The target is a DinB family protein from the bacterial phylum Gemmatimonadota. Its binding site is a stretch of helical surface, bordered by short strands and loops, that mixes hydrophobic and polar side chains. The binder is a 68-residue miniprotein with three helices.

Target sequence: MRASFVVTGLLVAAASMPVHAQGRRGAAGASDHAVSTARLPWQQISGYIAQAAEDMPAEKYSYKPTPEVRSFGQLVAHVAGSQYMFCAAALGEKERAEDDVEKSKTAKDDIVAAMKASNEYCARAYRLSDAATRAPLTMFGTKATRLFALVVNATHDGEHYGNIVTYLRMNGMVPPSSRGQ

Starting binder: SDEEERKRFIKDNFDLAEAYVDKSLKKAEDPSLSLDERKEIAFDVLFFMDSFMSSLRDTSPEFYKFFF

Structure prediction before any mutation:
Amino acid sequence: MRASFVVTGLLVAAASMPVHAQGRRGAAGASDHAVSTARLPWQQISGYIAQAAEDMPAEKYSYKPTPEVRSFGQLVAHVAGSQYMFCAAALGEKERAEDDVEKSKTAKDDIVAAMKASNEYCARAYRLSDAATRAPLTMFGTKATRLFALVVNATHDGEHYGNIVTYLRMNGMVPPSSRGQ
Amino acid sequence: SDEEERKRFIKDNFDLAEAYVDKSLKKAEDPSLSLDERKEIAFDVLFFMDSFMSSLRDTSPEFYKFFF
Repeated sequence: MRASFVVTGLLVAAASMPVHAQGRRGAAGASDHAVSTARLPWQQISGYIAQAAEDMPAEKYSYKPTPEVRSFGQLVAHVAGSQYMFCAAALGEKERAEDDVEKSKTAKDDIVAAMKASNEYCARAYRLSDAATRAPLTMFGTKATRLFALVVNATHDGEHYGNIVTYLRMNGMVPPSSRGQ
Repeated sequence: SDEEERKRFIKDNFDLAEAYVDKSLKKAEDPSLSLDERKEIAFDVLFFMDSFMSSLRDTSPEFYKFFF
């Protein structure tokens, strides 16, 4: 049921993906298809998260469904920080701690800016060549590839977007993925 | 011993997941695929990965805190 919710949200979001994402032209039609395919769900989901962060009123950024979970603001900040961590690893750049944003940003405007900046940072990672993403890295103490880190980043965004949908609905709001179909 | 078993469980699951992802995304290298066909591959990968990440969620405090 929870997995179906996340998959259902992704399927709806992917079905509405703009036509211009289909039209990567030039020589690119035959190259970097693994990375560009991983980019498709990431672009959609990360865009929905940024929009949700803008939609939630500042006074509701402290909202928690229960005391044991993150507030809405903390959840978006956690996503932004995690994106920096995964995409820095995929780019082979300086390590970023997943909680850097969460521990330093609490105001809506700062968290929205951090979420958008993390999307811009990750956009660079999702434009790597397929060949560059085959490079090894260590993830959670285990060998993986840079491509795998990008897939984990997209999956992690999807899981937390599922959580964010619930936060929005509990506050009487329609989530981005449900608007206009 | 328990720590060694946990590390082996994590490694084995990462190896399986990476192999699945690599095989699935290799299908997307076919230049004849439409955008809709590439989207289908992408969603199959994310559906699998959701299950993979869920199976690791409770293997240690650092996985749990990271994902929840």

All structures and outcomes here are computed, so real binding may differ. Each step makes a mutation in the working design, the best one so far, and is judged against it.

Q: Binder M49, in helix 2, rests against target F148, V151 and T155. In the computational model, does M49→L tighten or loosen the complex?

A: It loosens the modelled complex greatly, and methionine stays. Leucine keeps those contacts and adds target V152, so the contacts don't explain the loss. Its shape may fit less comfortably than methionine's flexible chain.

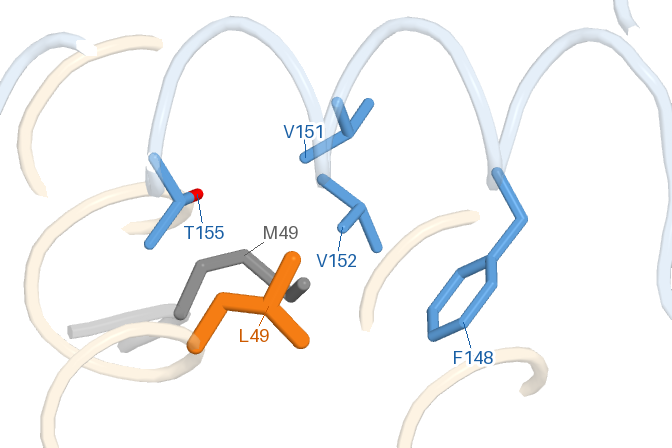
M49→L beside target F148, V151, V152 and T155, with the old side chain gray, the new one orange and target residues blue, as in all the close-ups. Here and below, any dashes link polar atoms that lie close in one sampled model; some don't hold up in repeat predictions, and the text doesn't count them.

Q: Binder L46, in helix 2, touches target P41, A154 and T155. Does L46→V improve complementarity at the interface?

A: No, predicted binding worsens, and leucine is kept. Valine touches only target P41, and binder M49 also loses target V151. The shorter side chain probably cannot bridge the target helices as leucine does.

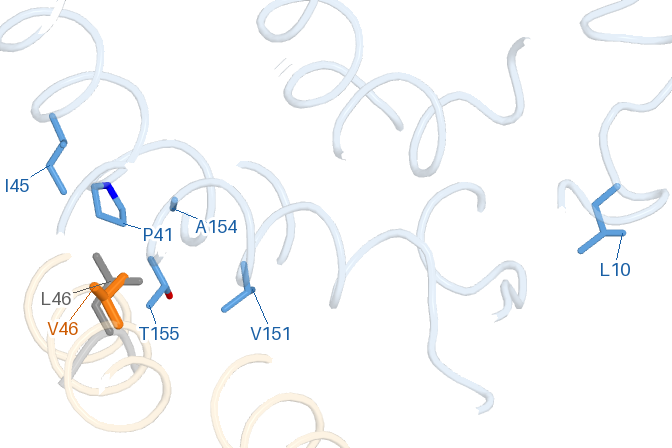
L46→V with target P41, V151, A154 and T155.

Q: Binder F66, in helix 3, lies against target S82, M85, F86, E98, F140 and H156, and its backbone hydrogen-bonds to target H78. What's the predicted effect of F66→N on binding?

A: Neutral, so the working design stands. Asparagine makes no lasting target contact, and the binder shifts. Binder Y64 now hydrogen-bonds to target E159 and binder F68 meets target H156, which may make up for the missing ring.

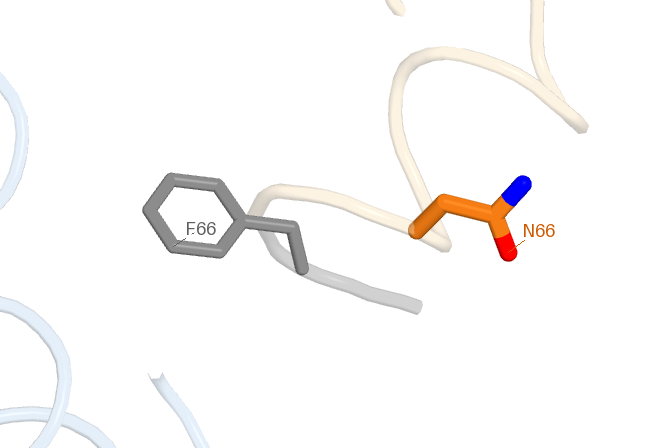
F66→N, with the earlier binder overlaid on the variant and no target residue near enough to draw.

Q: Back at binder M49, which contacts target F148, V151 and T155, is binding preserved in the M49→Y variant?

A: No, predicted binding is greatly reduced, and the mutation is dropped. The model cannot place this binder reliably. Tyrosine's rigid ring and hydroxyl are probably too much for the space methionine occupies.

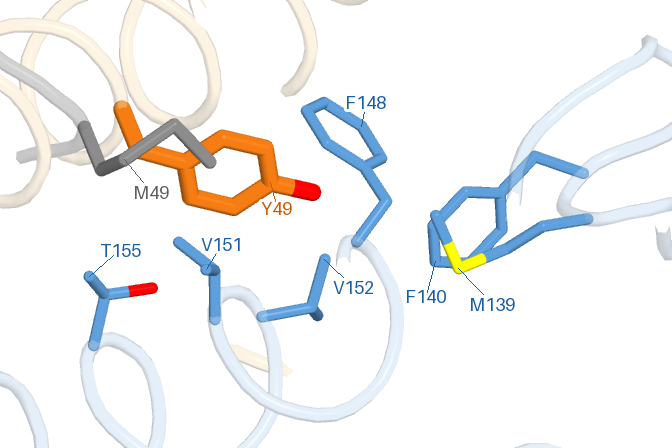
M49→Y among target F140, F148, V151, V152 and T155.

Q: Binder F14, in helix 1, nestles among target M139, F140, T142 and F148. I'm curious: does F14→W leave the target bound more firmly than the working design does?

A: No, about as firmly in the model, so it is not adopted. Tryptophan keeps those neighbours, reaches target A144 and hydrogen-bonds to the backbone of target K143. The patch seems to accept a larger ring without rewarding it.

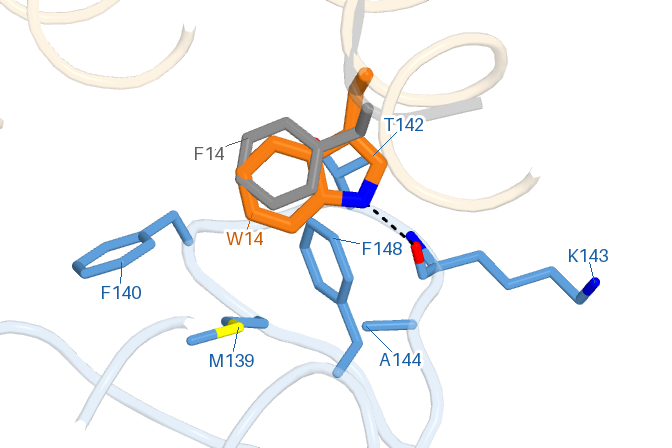
F14→W with target M139, F140, T142, K143, A144 and F148.

Q: Binder L35, near the start of helix 2, leans on target L40. Does L35→E reduce the binder's affinity?

A: No, predicted affinity stays about as it is, and leucine remains. Glutamate only grazes target L40. This hydrophobic contact probably lies at the rim, where it counts for little and a charge can face water.

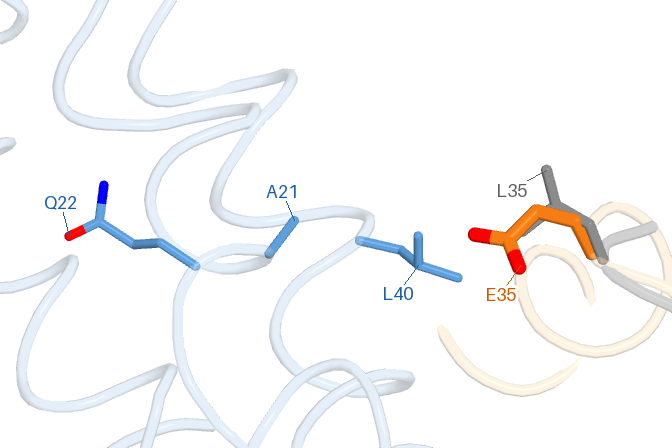
L35→E near target A21, Q22 and L40.

Q: Binder A42, in helix 2, sits against target T37 and P41. Does A42→Y tighten or loosen the modelled complex?

A: It loosens it greatly, and alanine is retained. The binder takes a different pose, with tyrosine against target H33, A34 and T37 and away from P41. The helices likely approach too closely here to admit a ring.

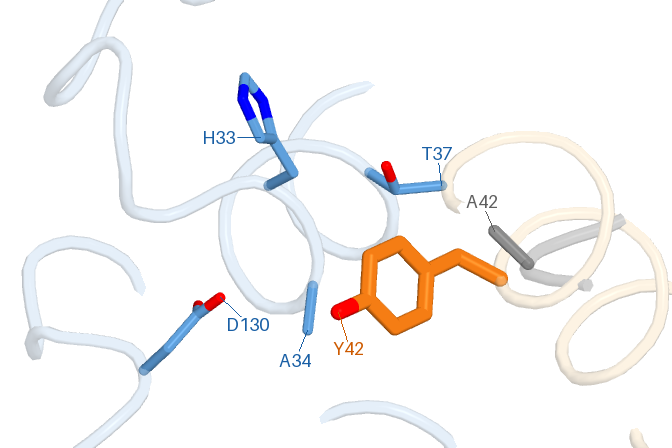
A42→Y with target H33, A34, T37 and D130, the earlier binder overlaid on the variant.

Q: Binder E29, in helix 1, lies near target D130, another negative charge. Does E29→Q improve complementarity?

A: No, predicted binding is essentially unchanged, and the mutation is left behind. Glutamine replaces the repulsion with a hydrogen bond to target D130. That looks favorable, but water may screen the charges and compete for the bond.

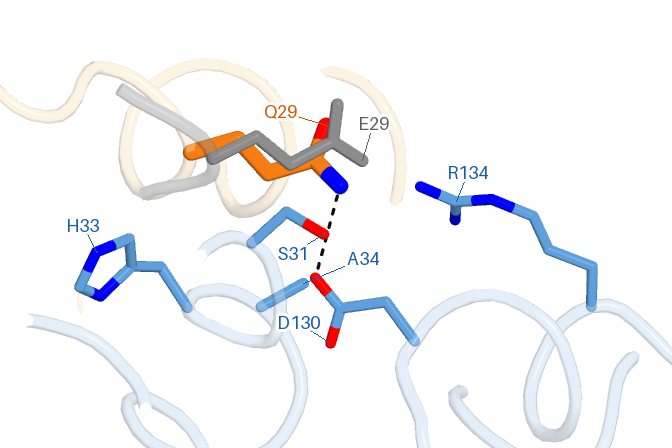
E29→Q near target H33, D130 and R134.

Q: Binder A17, in helix 1, touches target F148. What's the predicted effect of A17→L on binding?

A: Negative, and strongly so; alanine stays. No trustworthy arrangement of the complex emerges. Leucine is hydrophobic enough for target F148, but probably needs more room than the gap beside that ring offers.

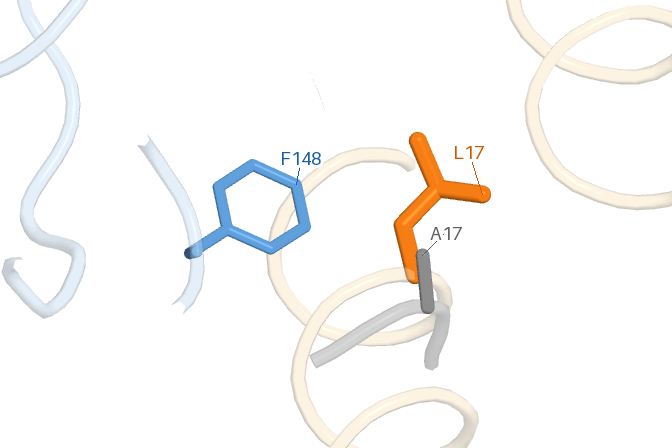
A17→L beside target F148.

Q: Binder I41, in helix 2, has no lasting contact with the target. Is binding preserved in the I41→H variant?

A: No, predicted binding falls sharply, and isoleucine is kept. The variant's placement is uncertain, and target contacts don't explain why. Isoleucine may support the binder's own helical core, which a polar ring could disturb.

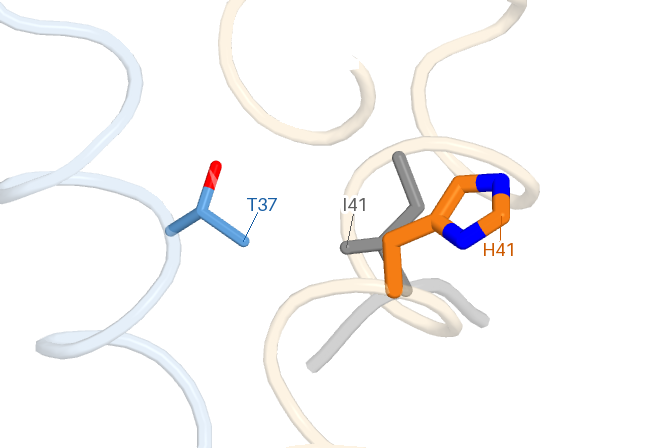
I41→H near target T37, with the variant overlaid on the earlier design's pose.

Q: Binder F47, in helix 2, just brushes target V7. Would F47→W leave the target held more firmly than the working design does?

A: No, about as firmly in the model, so nothing is carried forward. Tryptophan finds no steady partner on the target. The position appears peripheral enough that either ring will do.

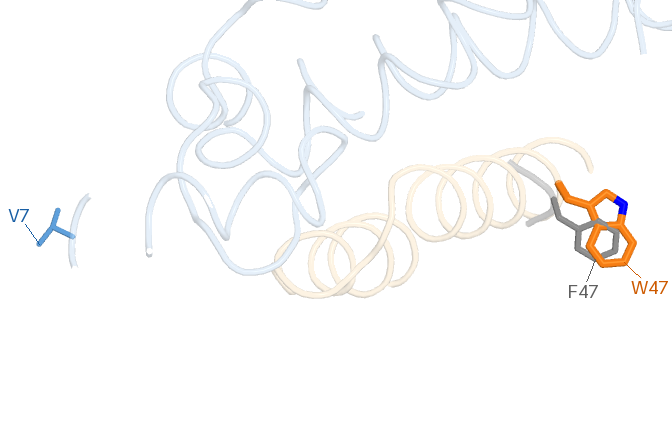
F47→W near target V7.

Q: Binder M49 still meets target F148, V151 and T155. Does M49→V reduce the binder's affinity?

A: No, predicted affinity is about the same, and methionine remains. Valine touches target V151, V152 and T155 but not F148, and the pose shifts. Binder K65 gains a salt bridge with target E98, while binder M53 loses target T155 and H156. The smaller side chain may let the binder resettle in a way leucine does not.

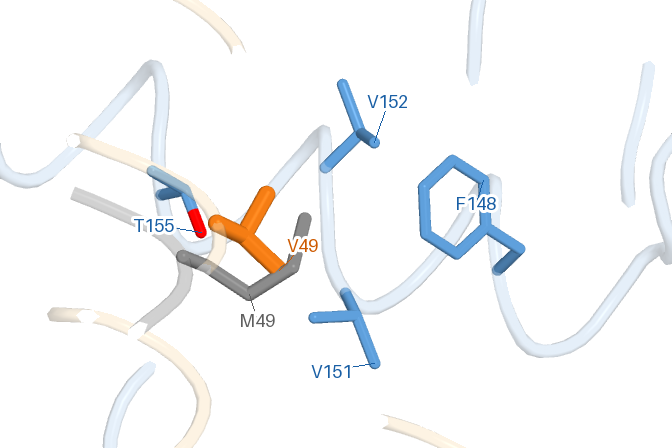
M49→V with target F148, V151, V152 and T155.

Q: Binder K65, in helix 3, only grazes target R70. In the model, does K65→Q tighten or loosen the complex?

A: Neither; the modelled complex is about as tight, and lysine stays. Glutamine makes glancing contact with target R70, H78 and E98. A positive charge seems unnecessary at this loosely engaged spot.

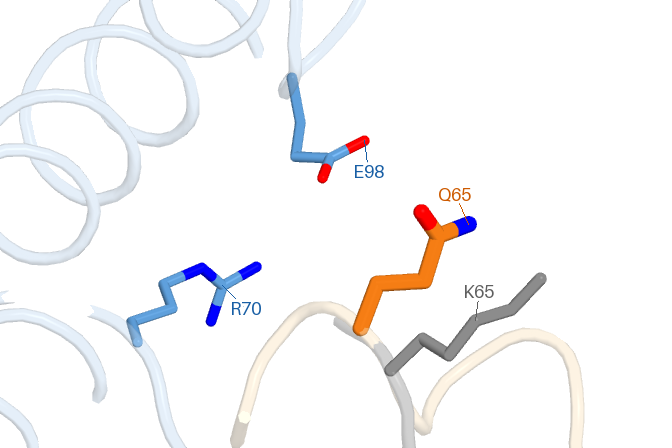
K65→Q near target R70 and E98.

Q: Binder K39, in helix 2, makes faint contact with target L40. Does K39→L improve complementarity?

A: No, predicted binding hardly moves, and the working design stands. Leucine does settle against target L40. Farther off, binder F67 gains target F86 and V152, while binder M53 loses V152. As with L35→E, covering target L40 seems to matter little.

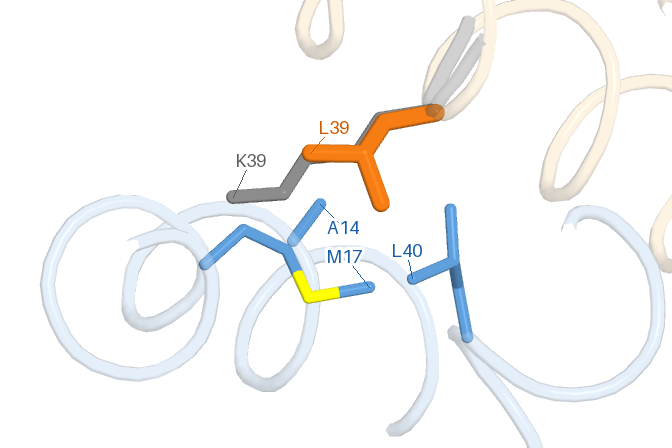
K39→L near target A14, M17 and L40.

Q: Given binder M49's contacts with target F148, V151 and T155, what verdict describes the predicted effect of M49→H?

A: Negative, by a wide margin, and the mutation is discarded. The model finds no dependable placement for the binder. Like tyrosine, histidine brings a stiff ring with polar atoms, which probably suits this largely hydrophobic recess poorly.

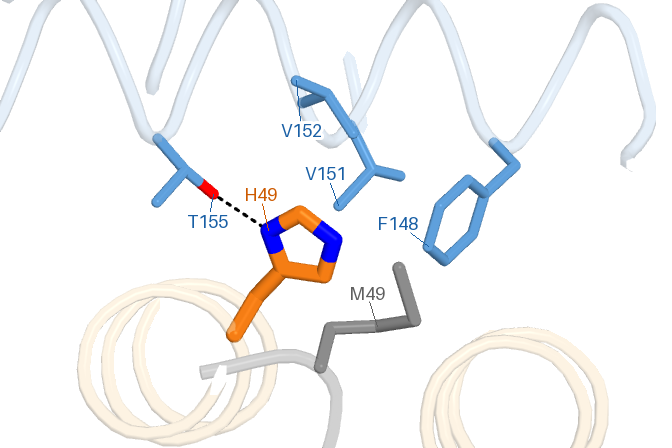
M49→H with target F148, V151, V152 and T155.

Q: Binder F14 touches target M139, F140, T142 and F148. Is binding preserved in the F14→M variant?

A: Preserved and improved, by prediction, and this becomes the working design. Methionine keeps the same partners, and the backbone of binder F66 gains a hydrogen bond to target H160. The local contacts don't explain the gain, though a flexible chain may adapt to this patch better than either ring does.

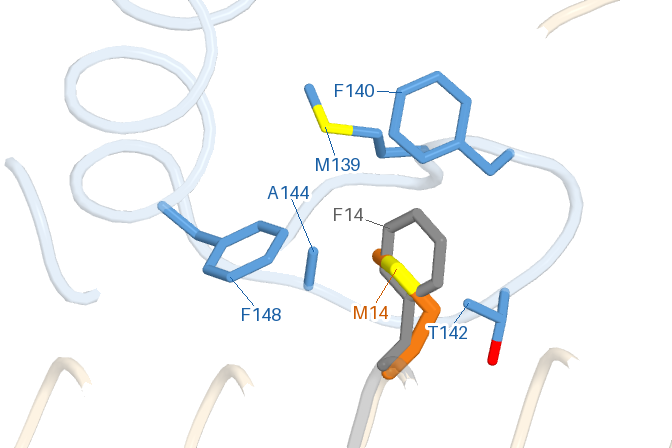
F14→M with target M139, F140, T142, A144 and F148.

Q: Binder E18, in helix 1, lies against target A144 and F148 and hydrogen-bonds to target T145, including its backbone. I'd welcome your insight: does E18→M leave the target bound more firmly than the working design does?

A: Yes, more firmly in the model, so it is carried forward alongside F14→M. Methionine keeps target A144 and F148 but gives up the bonds to T145. Elsewhere, binder L56 meets target F140, binder E29 is no longer close to target D130, and binder F66 loses backbone hydrogen bonds to target H156 and H160. Partly burying a charge beside target F148 may have cost more than glutamate's hydrogen bonds repaid.

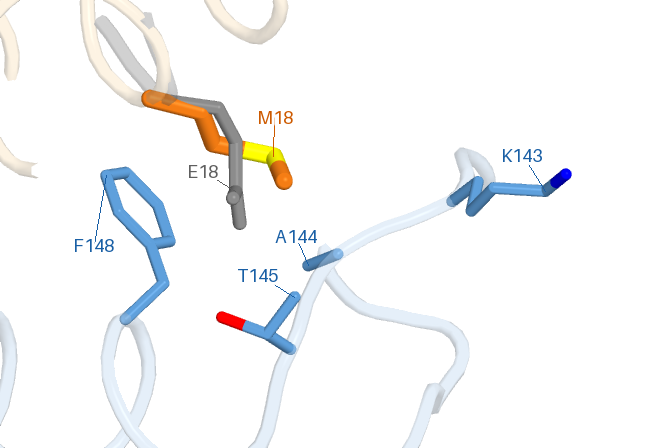
E18→M with target K143, A144, T145 and F148.

Q: Binder F43, in helix 2, rests on target P41 in the working design. Does F43→W reduce the binder's affinity?

A: No, predicted affinity stays much the same, and phenylalanine is kept. Tryptophan adds target I45, but binder R38 loses its hydrogen bond to target T37, and binder E29 again approaches target D130. These changes may cancel.

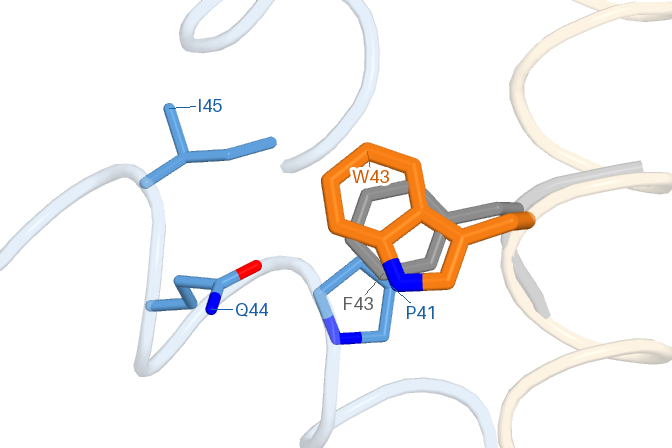
F43→W with target P41, Q44 and I45.

The best design overall carries F14→M/E18→M. It is predicted to bind better than the starting binder, and its interface is modelled with confidence.

Final binder: SDEEERKRFIKDNMDLAMAYVDKSLKKAEDPSLSLDERKEIAFDVLFFMDSFMSSLRDTSPEFYKFFF

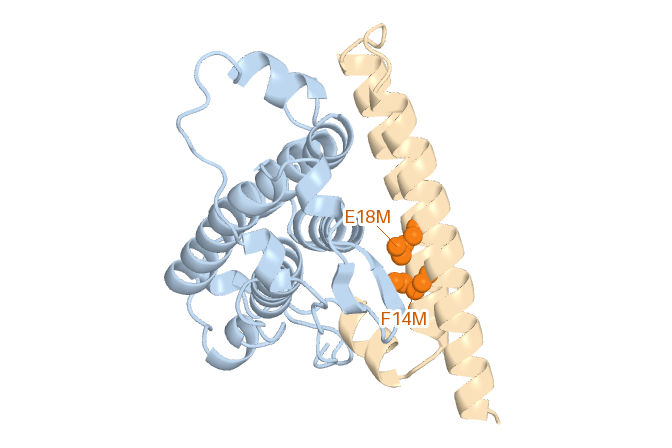
The whole final complex, with the target pale blue, the binder pale orange and the side chains that differ from the start as orange spheres.

Q: What does this target want from a binder?

A: The predictions favor a closely fitted hydrophobic face around target F148, V151 and T155. Flexible methionines do best among the residues tried at binder positions 14 and 18, beside the target's strands. Binder 49 suits methionine and tolerates valine with a shifted pose, whereas leucine, tyrosine and histidine fare far worse. Binder 46 favors leucine's reach toward target P41 and A154 over valine.

Binder V21, L25, F52 and M53 extend this face, and binder R38 hydrogen-bonds to target S36 and T37, though none of these is tested by mutation. Helix 3 also touches the target, but the ring at binder 66 appears replaceable.

The predictions argue against bulk at binder 17 and 42, where alanine fits closely against the target, and against histidine in place of binder I41. The changes tried at binder 29, 35, 39, 43, 47 and 65 make little difference. Overall, the model favors side chains of the right size and flexibility at the hydrophobic centre over extra contacts around its edge.